Shaping a minibinder against a PTS EIIA type-4 domain

The target was a PTS EIIA type-4 domain-containing protein from Lachnospiraceae, with this sequence: MVGLIIASHGEFCEGLKKTAEMFTGPIAQCRALPLQPGMTGEAYDVILEEAIDALDEGQGVVVMTDLKGGTPFNRCAGMVFRGKRIRVLTGMNLPMVMSVGLMLDRNIPMEEIAKEALEAAASGISAINKD

The starting binder was a helical protein of 93 residues: SEEEEEKELLLLAFGQVLQILERAVVVAKREMDAAGADEEEVEDLYERFLEKLKRVMRTFEELDPEVDEDVKARMDRMADELAERVKRVLEEN

Here is the predicted structure of the unmutated complex.
């Protein structure tokens, strides 16, 4: 089973997890990891590494982040360089979380899950103009 | 009308969620075929899909105020069409 981490500045990740679960039902092997006010990058590393190791049952962990270049994203990039089996996505939204949540328990490779999640996220992003 | 346009937009949102659900099933079936999954595993995939489909419909009905009898009927037809399409996909090969 592939694991899922939803990481954000503040509690955004918790709201995303809760809302996605309204549509998908409970998402197994999923943790929301908020970066709390005052938390250092080093403190976040401890929580992040513990979550990755707990969720990686041998098939890896998909990590969704809110902002490219923010602390959650940067610390995840560091975990990749340390050899953790993760795939890091950024710019998370509700379609992204729902897509991953529906695929974790079906023995689908992490890279395929990530590809589908990015497509789902992108297809829901648009702007409306009268003309 | 603005009300009719809002209902059409809601049905588009419903359709997007159904597409996410369909893609998850299609990808899962592809992996099952590659792994030599048996009929019981494929049937479980379909049963779990039906459970998720019902939950998605219930969530829209409970949360979105634009879901009236007409929208509900259209959602039911969209769900039935998806279920038939998924069943066909799962029976291939």
């Amino acid at each position: 089973m592939v694991g899922l981490i939803i990481a954000s500045h503040g509690e955004f990740c918790e709201g995303l997890k809760k809302t996605a679960e309204m549509f998908t039902g409970p998402i197994a092997q999923c943790r929301a990891l908020p970066l709390q006010p005052g938390m250092t990058g080093e403190a976040y590393d401890v929580i992040l590494e513990e979550a990755i190791d707990a969720l990686d049952e041998g098939q890896g962990v998909v990590v969704m982040t809110d902002l490219k270049g923010g602390t959650p994203f940067n610390r995840c990039a560091g975990m990749v360089f340390r050899g953790k089996r993760i795939r890091v996505l950024t710019g998370m939204n509700l379609p992204m979380v729902m897509s991953v949540g529906l695929m974790l328990d079906r023995n689908i490779p992490m890279e395929e899950i990530a590809k589908e999640a990015l497509e789902a996220a992108a297809s829901g992003i648009s702007a409306i103009n009268k003309d | 009308s603005e009300e009719e346009e809002e209902k059409e937009l809601l049905l588009l949102a419903f359709g997007q969620v159904l597409q996410i659900l369909e893609r998850a099933v299609v990808v899962a079936k592809r992996e099952m075929d590659a792994a030599g999954a048996d009929e019981e595993e494929v049937e479980d995939l379909y049963e779990r899909f039906l459970e998720k489909l019902k939950r998605v419909m219930r969530t829209f009905e409970e949360l979105d105020p634009e879901v009236d009898e007409d929208v509900k009927a259209r959602m039911d037809r969209m769900a039935d069409e998806l279920a038939e399409r998924v069943k066909r996909v799962l029976e291939e090969n």

The site combined a hydrophobic patch, including target Met22, Phe23, Pro95, Met98 and Leu102, with exposed backbone and charged residues such as target Glu116. The binder met it with its first two helices. All structures and binding outcomes described here were computed, and none was measured. Each variant was built on the best design so far and compared with it.

The first variant was A28L/L63D. Binder Ala28 had rested against target Arg106, and binder Leu63 against target Met22. The pair ranked far worse. The new leucine also reached target Ile108, but the aspartate hardly met Met22. Placing a charge beside a hydrophobic side chain may have been costly, although the two substitutions were not separated.

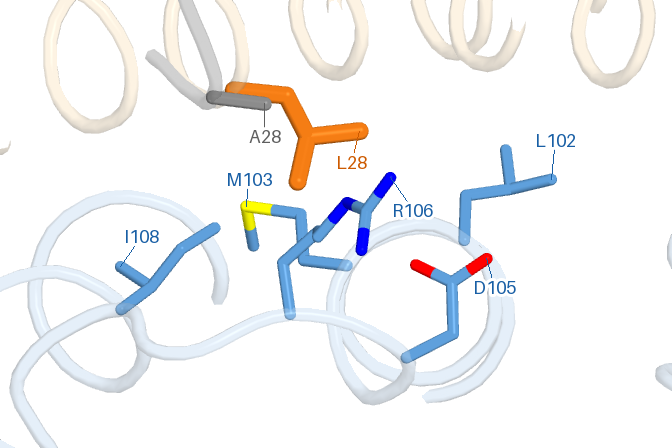
A28L, with the old side chain gray, the new one orange and target residues, including Arg106 and Ile108, blue. Throughout, dashed lines are the polar contacts of just the one model drawn; the discussion ignores those that don't recur across predictions.

Q16F replaced a first-helix glutamine that only grazed target Ser123 and Gly124. It ranked better and was carried forward. The phenylalanine packed against both and against target Pro95, probably because a flat ring can cover a surface made of small residues. Elsewhere, the binder exchanged contacts with target Arg106 for contacts with target Leu104.

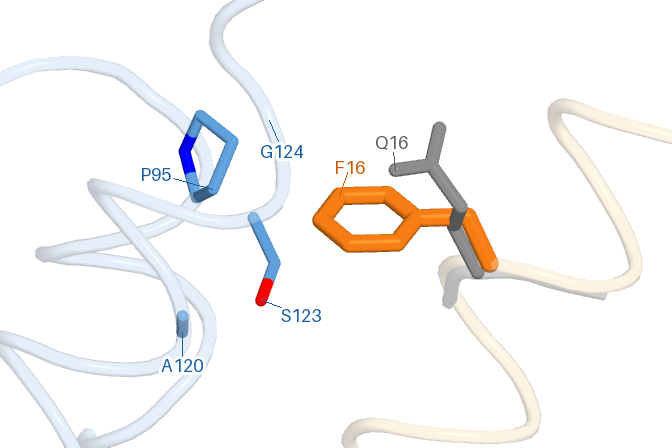
Q16F beside target Pro95, Ser123 and Gly124.

In L21A/R23Y/R55G/F60Y, binder Leu21 had touched target Leu102, binder Arg23 had formed a salt bridge with target Glu116, binder Arg55 had hydrogen-bonded to the backbone of target Glu21 and Met22, and binder Phe60 had touched target Phe23. The result ranked far worse. No reliable bound arrangement was predicted, perhaps because several supports changed at once.

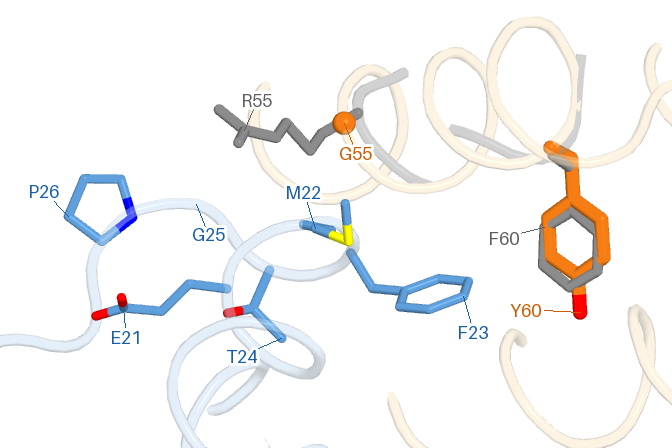
R55G and F60Y near target Glu21 through Pro26.

V27L/V56I enlarged two valines, the first lying against target Ile108 and Glu116, the second just reaching target Phe23 and Leu102. Ranking better, it became the best design so far. Binder Leu27 kept only the Glu116 contact, binder Ile56 packed against Leu102, and binder Arg55 gained Phe23. The added carbons may have improved the fit, though some first-helix contacts disappeared.

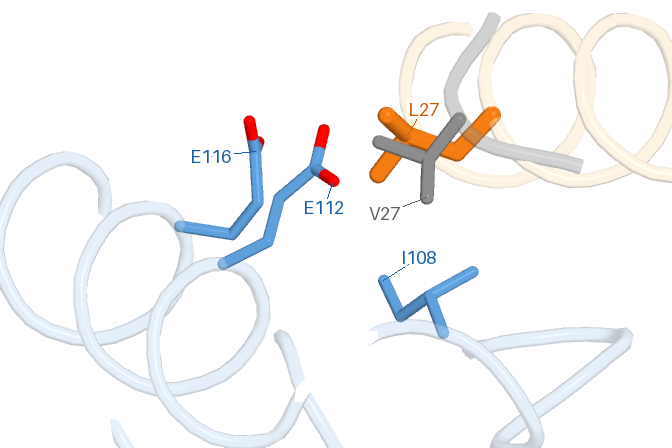
V27L beside target Ile108, Glu112 and Glu116.

Next came I20L/D70E. Binder Ile20 had sat against target Ser99 and Leu102, while Asp70, in the binder's third helix, had no lasting target contact. The ranking hardly moved, and the pair was not kept. Leucine met the same partners as isoleucine.

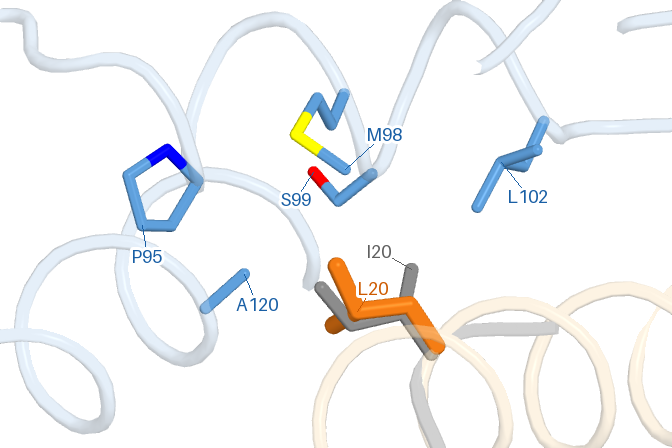
I20L among target Met98, Ser99 and Leu102.

I20L was then tried alone, again replacing the isoleucine against target Ser99 and Leu102. It ranked about level and was set aside. Both contacts persisted, suggesting that this spot accepted either hydrophobic shape.

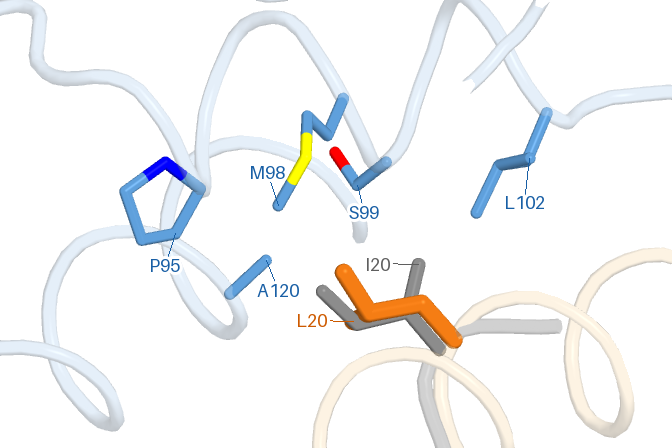
I20L with target Ser99, Leu102 and Ala120.

Q19G/I20L paired that substitution with one at binder Gln19, which had no steady partner on the target. This too left the ranking essentially unchanged and was not adopted. Binder Leu20 added target Met98, while some packing elsewhere was lost. Glycine usually destabilizes helices, but no net penalty showed here.

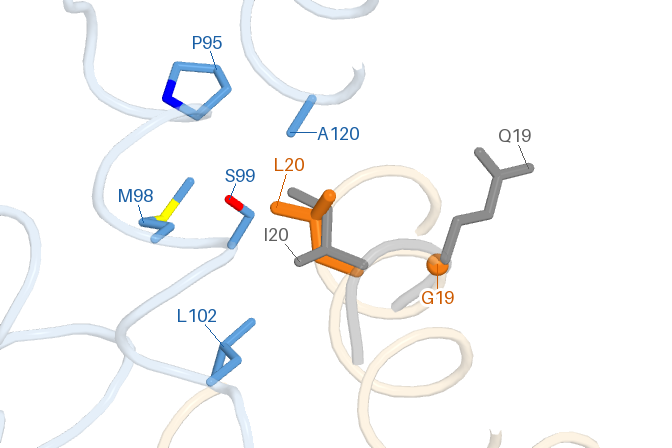
Q19G and I20L near target Met98, Ser99 and Leu102.

A24G/L27S/L45H/F60Y altered both interface helices. Binder Ala24 had skimmed target Leu102 through Leu104, and binder Leu27, Leu45 and Phe60 had contacted target Glu116, Leu104 and Phe23, respectively. The variant ranked far worse, and the binder could not be placed with confidence. Smaller or more polar side chains plausibly undermined the hydrophobic face.

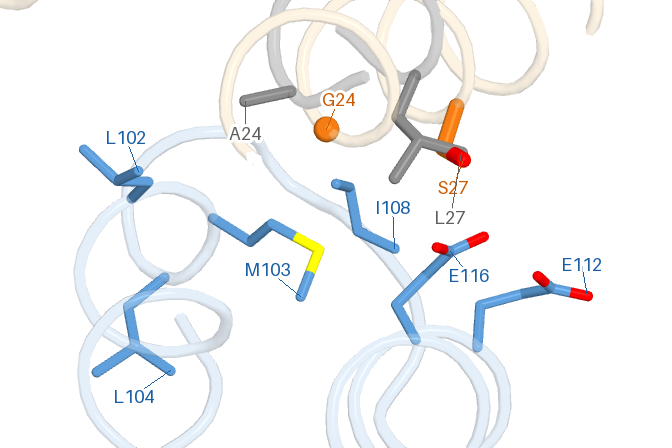
A24G and L27S near target Leu102, Leu104 and Glu116.

F49M/R55M replaced binder Phe49, which brushed target Leu104, and binder Arg55, which bonded to the target backbone and lay against target Phe23 and Gly25. It ranked worse. Binder Met49 packed against Leu104, and binder Met55 against target Phe23, Thr24 and Gly25. A methionine side chain cannot donate hydrogen bonds to backbone carbonyls, so their loss was the likely cost.

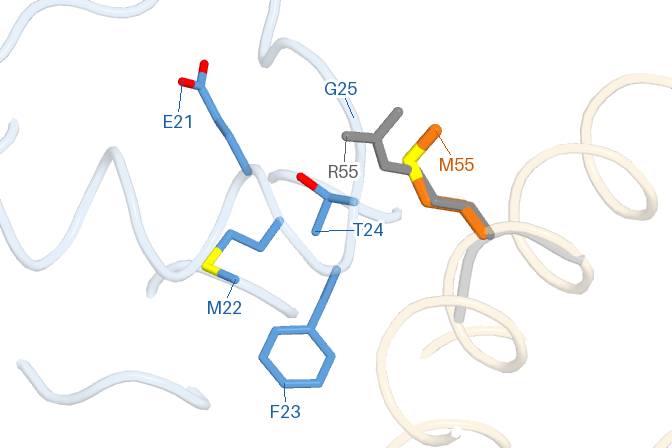
R55M beside target Glu21 through Gly25.

L27F put a ring where leucine had contacted target Glu116. A worse ranking followed. The phenylalanine kept that partner and added target Ile108, while binder Arg55 lost its contact with target Phe23. The ring may have been bulky enough to shift the binder, though the contacts gave no firm explanation.

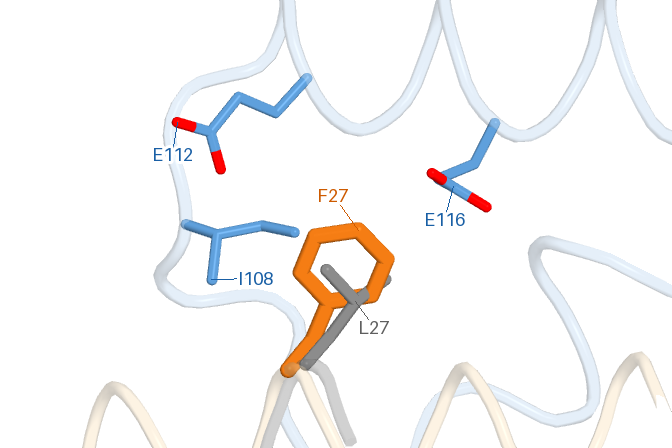
L27F beside target Ile108, Glu112 and Glu116.

F16G/L27M changed the ring covering target Pro95, Ser123 and Gly124, along with the leucine against target Glu116. This combination ranked worse. The methionine reached target Met103, Ile108 and Glu116, but the glycine held no steady contact. Given the earlier Q16F result, losing the ring was the likelier cause.

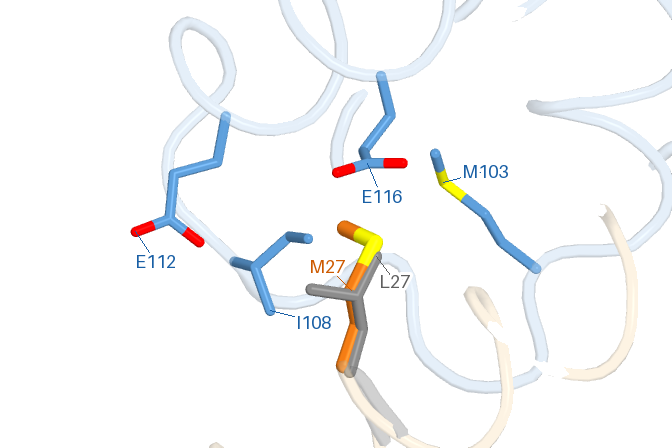
L27M among target Met103, Ile108 and Glu116.

In E4A/R48S, binder Glu4 had no regular target contact, whereas binder Arg48 had packed against target Leu104 and hydrogen-bonded to its backbone. The variant ranked much the same and was not retained. Serine scarcely reached Leu104, but new packing by binder Ile20, Leu21 and Leu27 may have compensated.

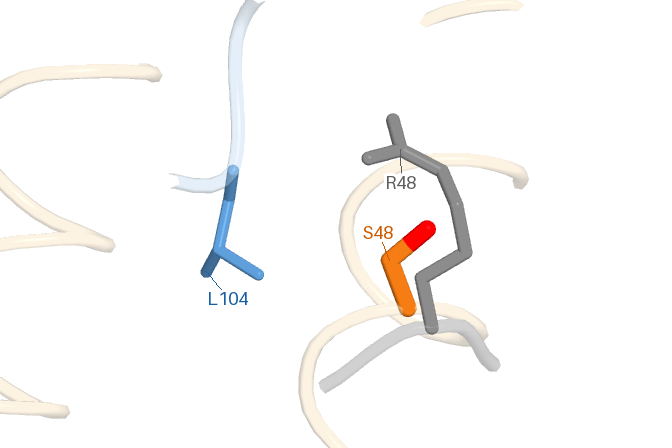
R48S beside target Leu104.

E6L/I20L/D70E/R88A changed the isoleucine against target Ser99 and Leu102, plus three residues without lasting target contacts. It ranked better, and all four substitutions were carried forward. Binder Leu20 kept the same partners, and the other three stayed out of the interface. Binder Val17 regained target Met98, while binder Ile56 eased away from Leu102. Since I20L/D70E had been neutral, E6L or R88A probably contributed, perhaps through the binder's own fold. The contacts did not explain the gain.

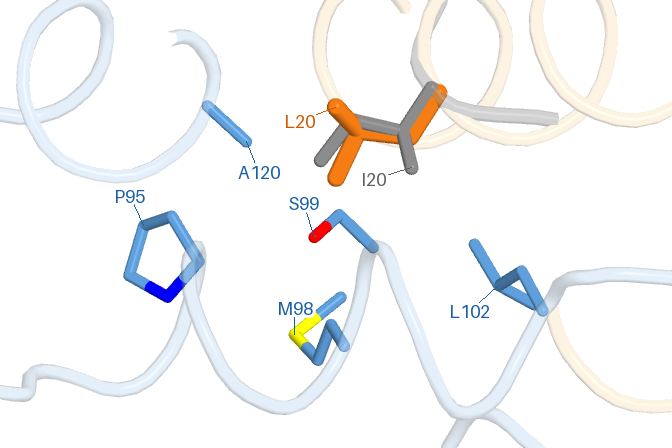
I20L with target Pro95, Met98, Ser99 and Leu102.

L27V/I56V restored the original valines where leucine touched target Glu116 and isoleucine lightly met target Phe23 and Leu102. The reversal ranked worse. The valines made similar contacts, but binder Lys52 lost its packing with target Leu104, and binder Arg55 with target Phe23 and Gly25. The larger pair may therefore have helped position other side chains.

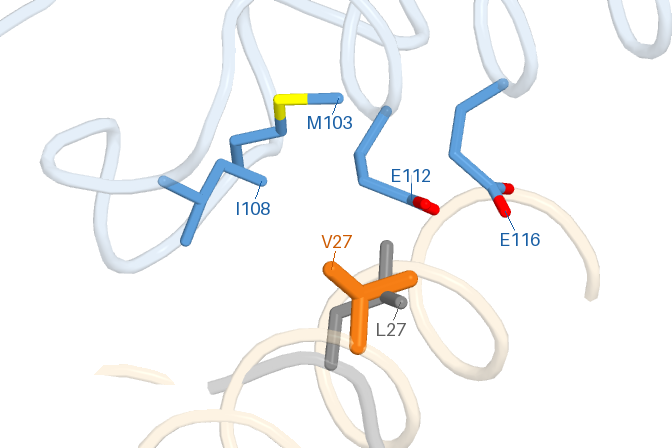
L27V near target Met103, Ile108 and Glu116.

L27I/R55F/T59I/L63M replaced the leucine against target Glu116 and three second-helix residues around target Met22, of which binder Arg55 and Thr59 hydrogen-bonded to its backbone. It ranked far worse. Binder Ile27, Phe55 and Met63 all found packing partners, but binder Ile59 made little contact. The hydrogen bonds from positions 55 and 59 vanished, as did one from binder Lys52 to target Gly101. Hydrophobic contact apparently could not replace them.

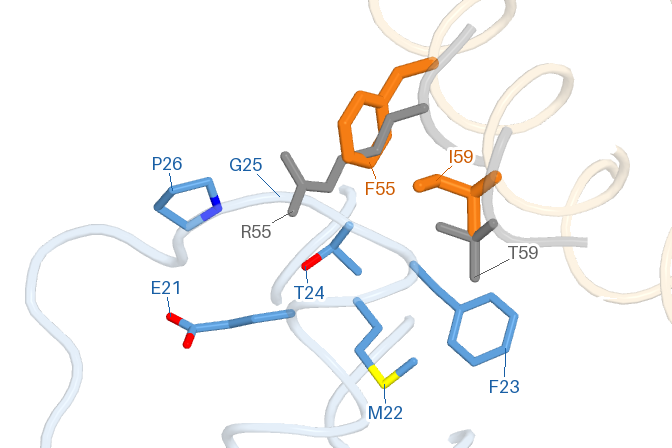
R55F and T59I beside target Glu21 through Pro26.

R55Y/I56Q exchanged the arginine bonded to target Glu21 and Met22 and the isoleucine just within reach of target Phe23 and Leu102. The ranking was far worse. Tyrosine lay against target Thr24 and Gly25 without those bonds, and glutamine remained in marginal contact. Both the missing bonds and a polar amide in hydrophobic surroundings could have contributed.

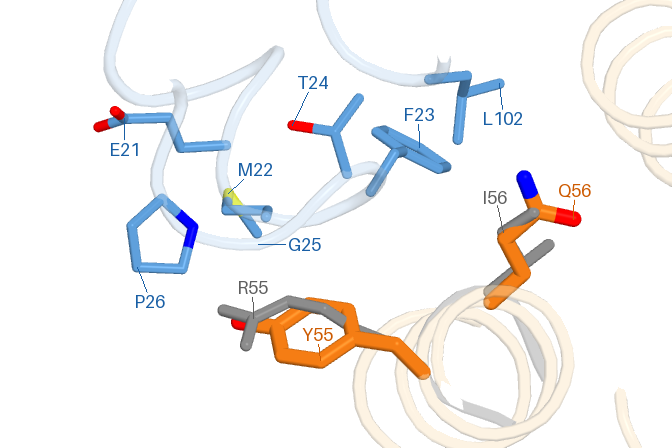
R55Y and I56Q near target Glu21 through Pro26 and Leu102.

The best design overall carried E6L/Q16F/I20L/V27L/V56I/D70E/R88A. It ranked far better than the start, and its interface was predicted with confidence. Its sequence was: SEEEELKELLLLAFGFVLQLLERAVVLAKREMDAAGADEEEVEDLYERFLEKLKRIMRTFEELDPEVDEEVKARMDRMADELAERVKAVLEEN

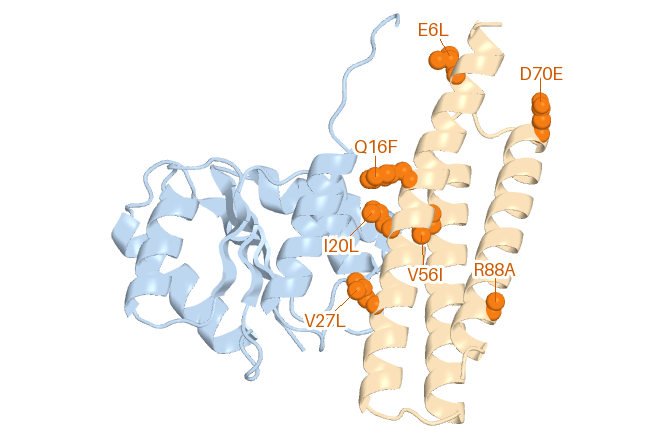
The final complex, with the target pale blue, the binder pale orange and side chains that differ from the start as orange spheres.

On the binder's first helix, the predictions favored phenylalanine at position 16 over target Pro95, Ser123 and Gly124, and accepted leucine or isoleucine at 20 against target Ser99 and Leu102. Binder Leu27 and Ile56 were preferred as a pair over valines. Binder Arg23 and Arg30 formed salt bridges with target Glu116 and Glu112, though neither was tested alone.

On the second helix, the favored designs kept Lys52, Arg55 and Thr59 as hydrogen-bond donors to the target backbone, with binder Phe60 and Leu63 covering target Phe23 and Met22. Every variant replacing Arg55 ranked worse or far worse, although each carried other substitutions. The predictions argued against trading these donors for hydrophobic bulk, placing phenylalanine at 27, or making several hydrophobic contact residues smaller or more polar at once.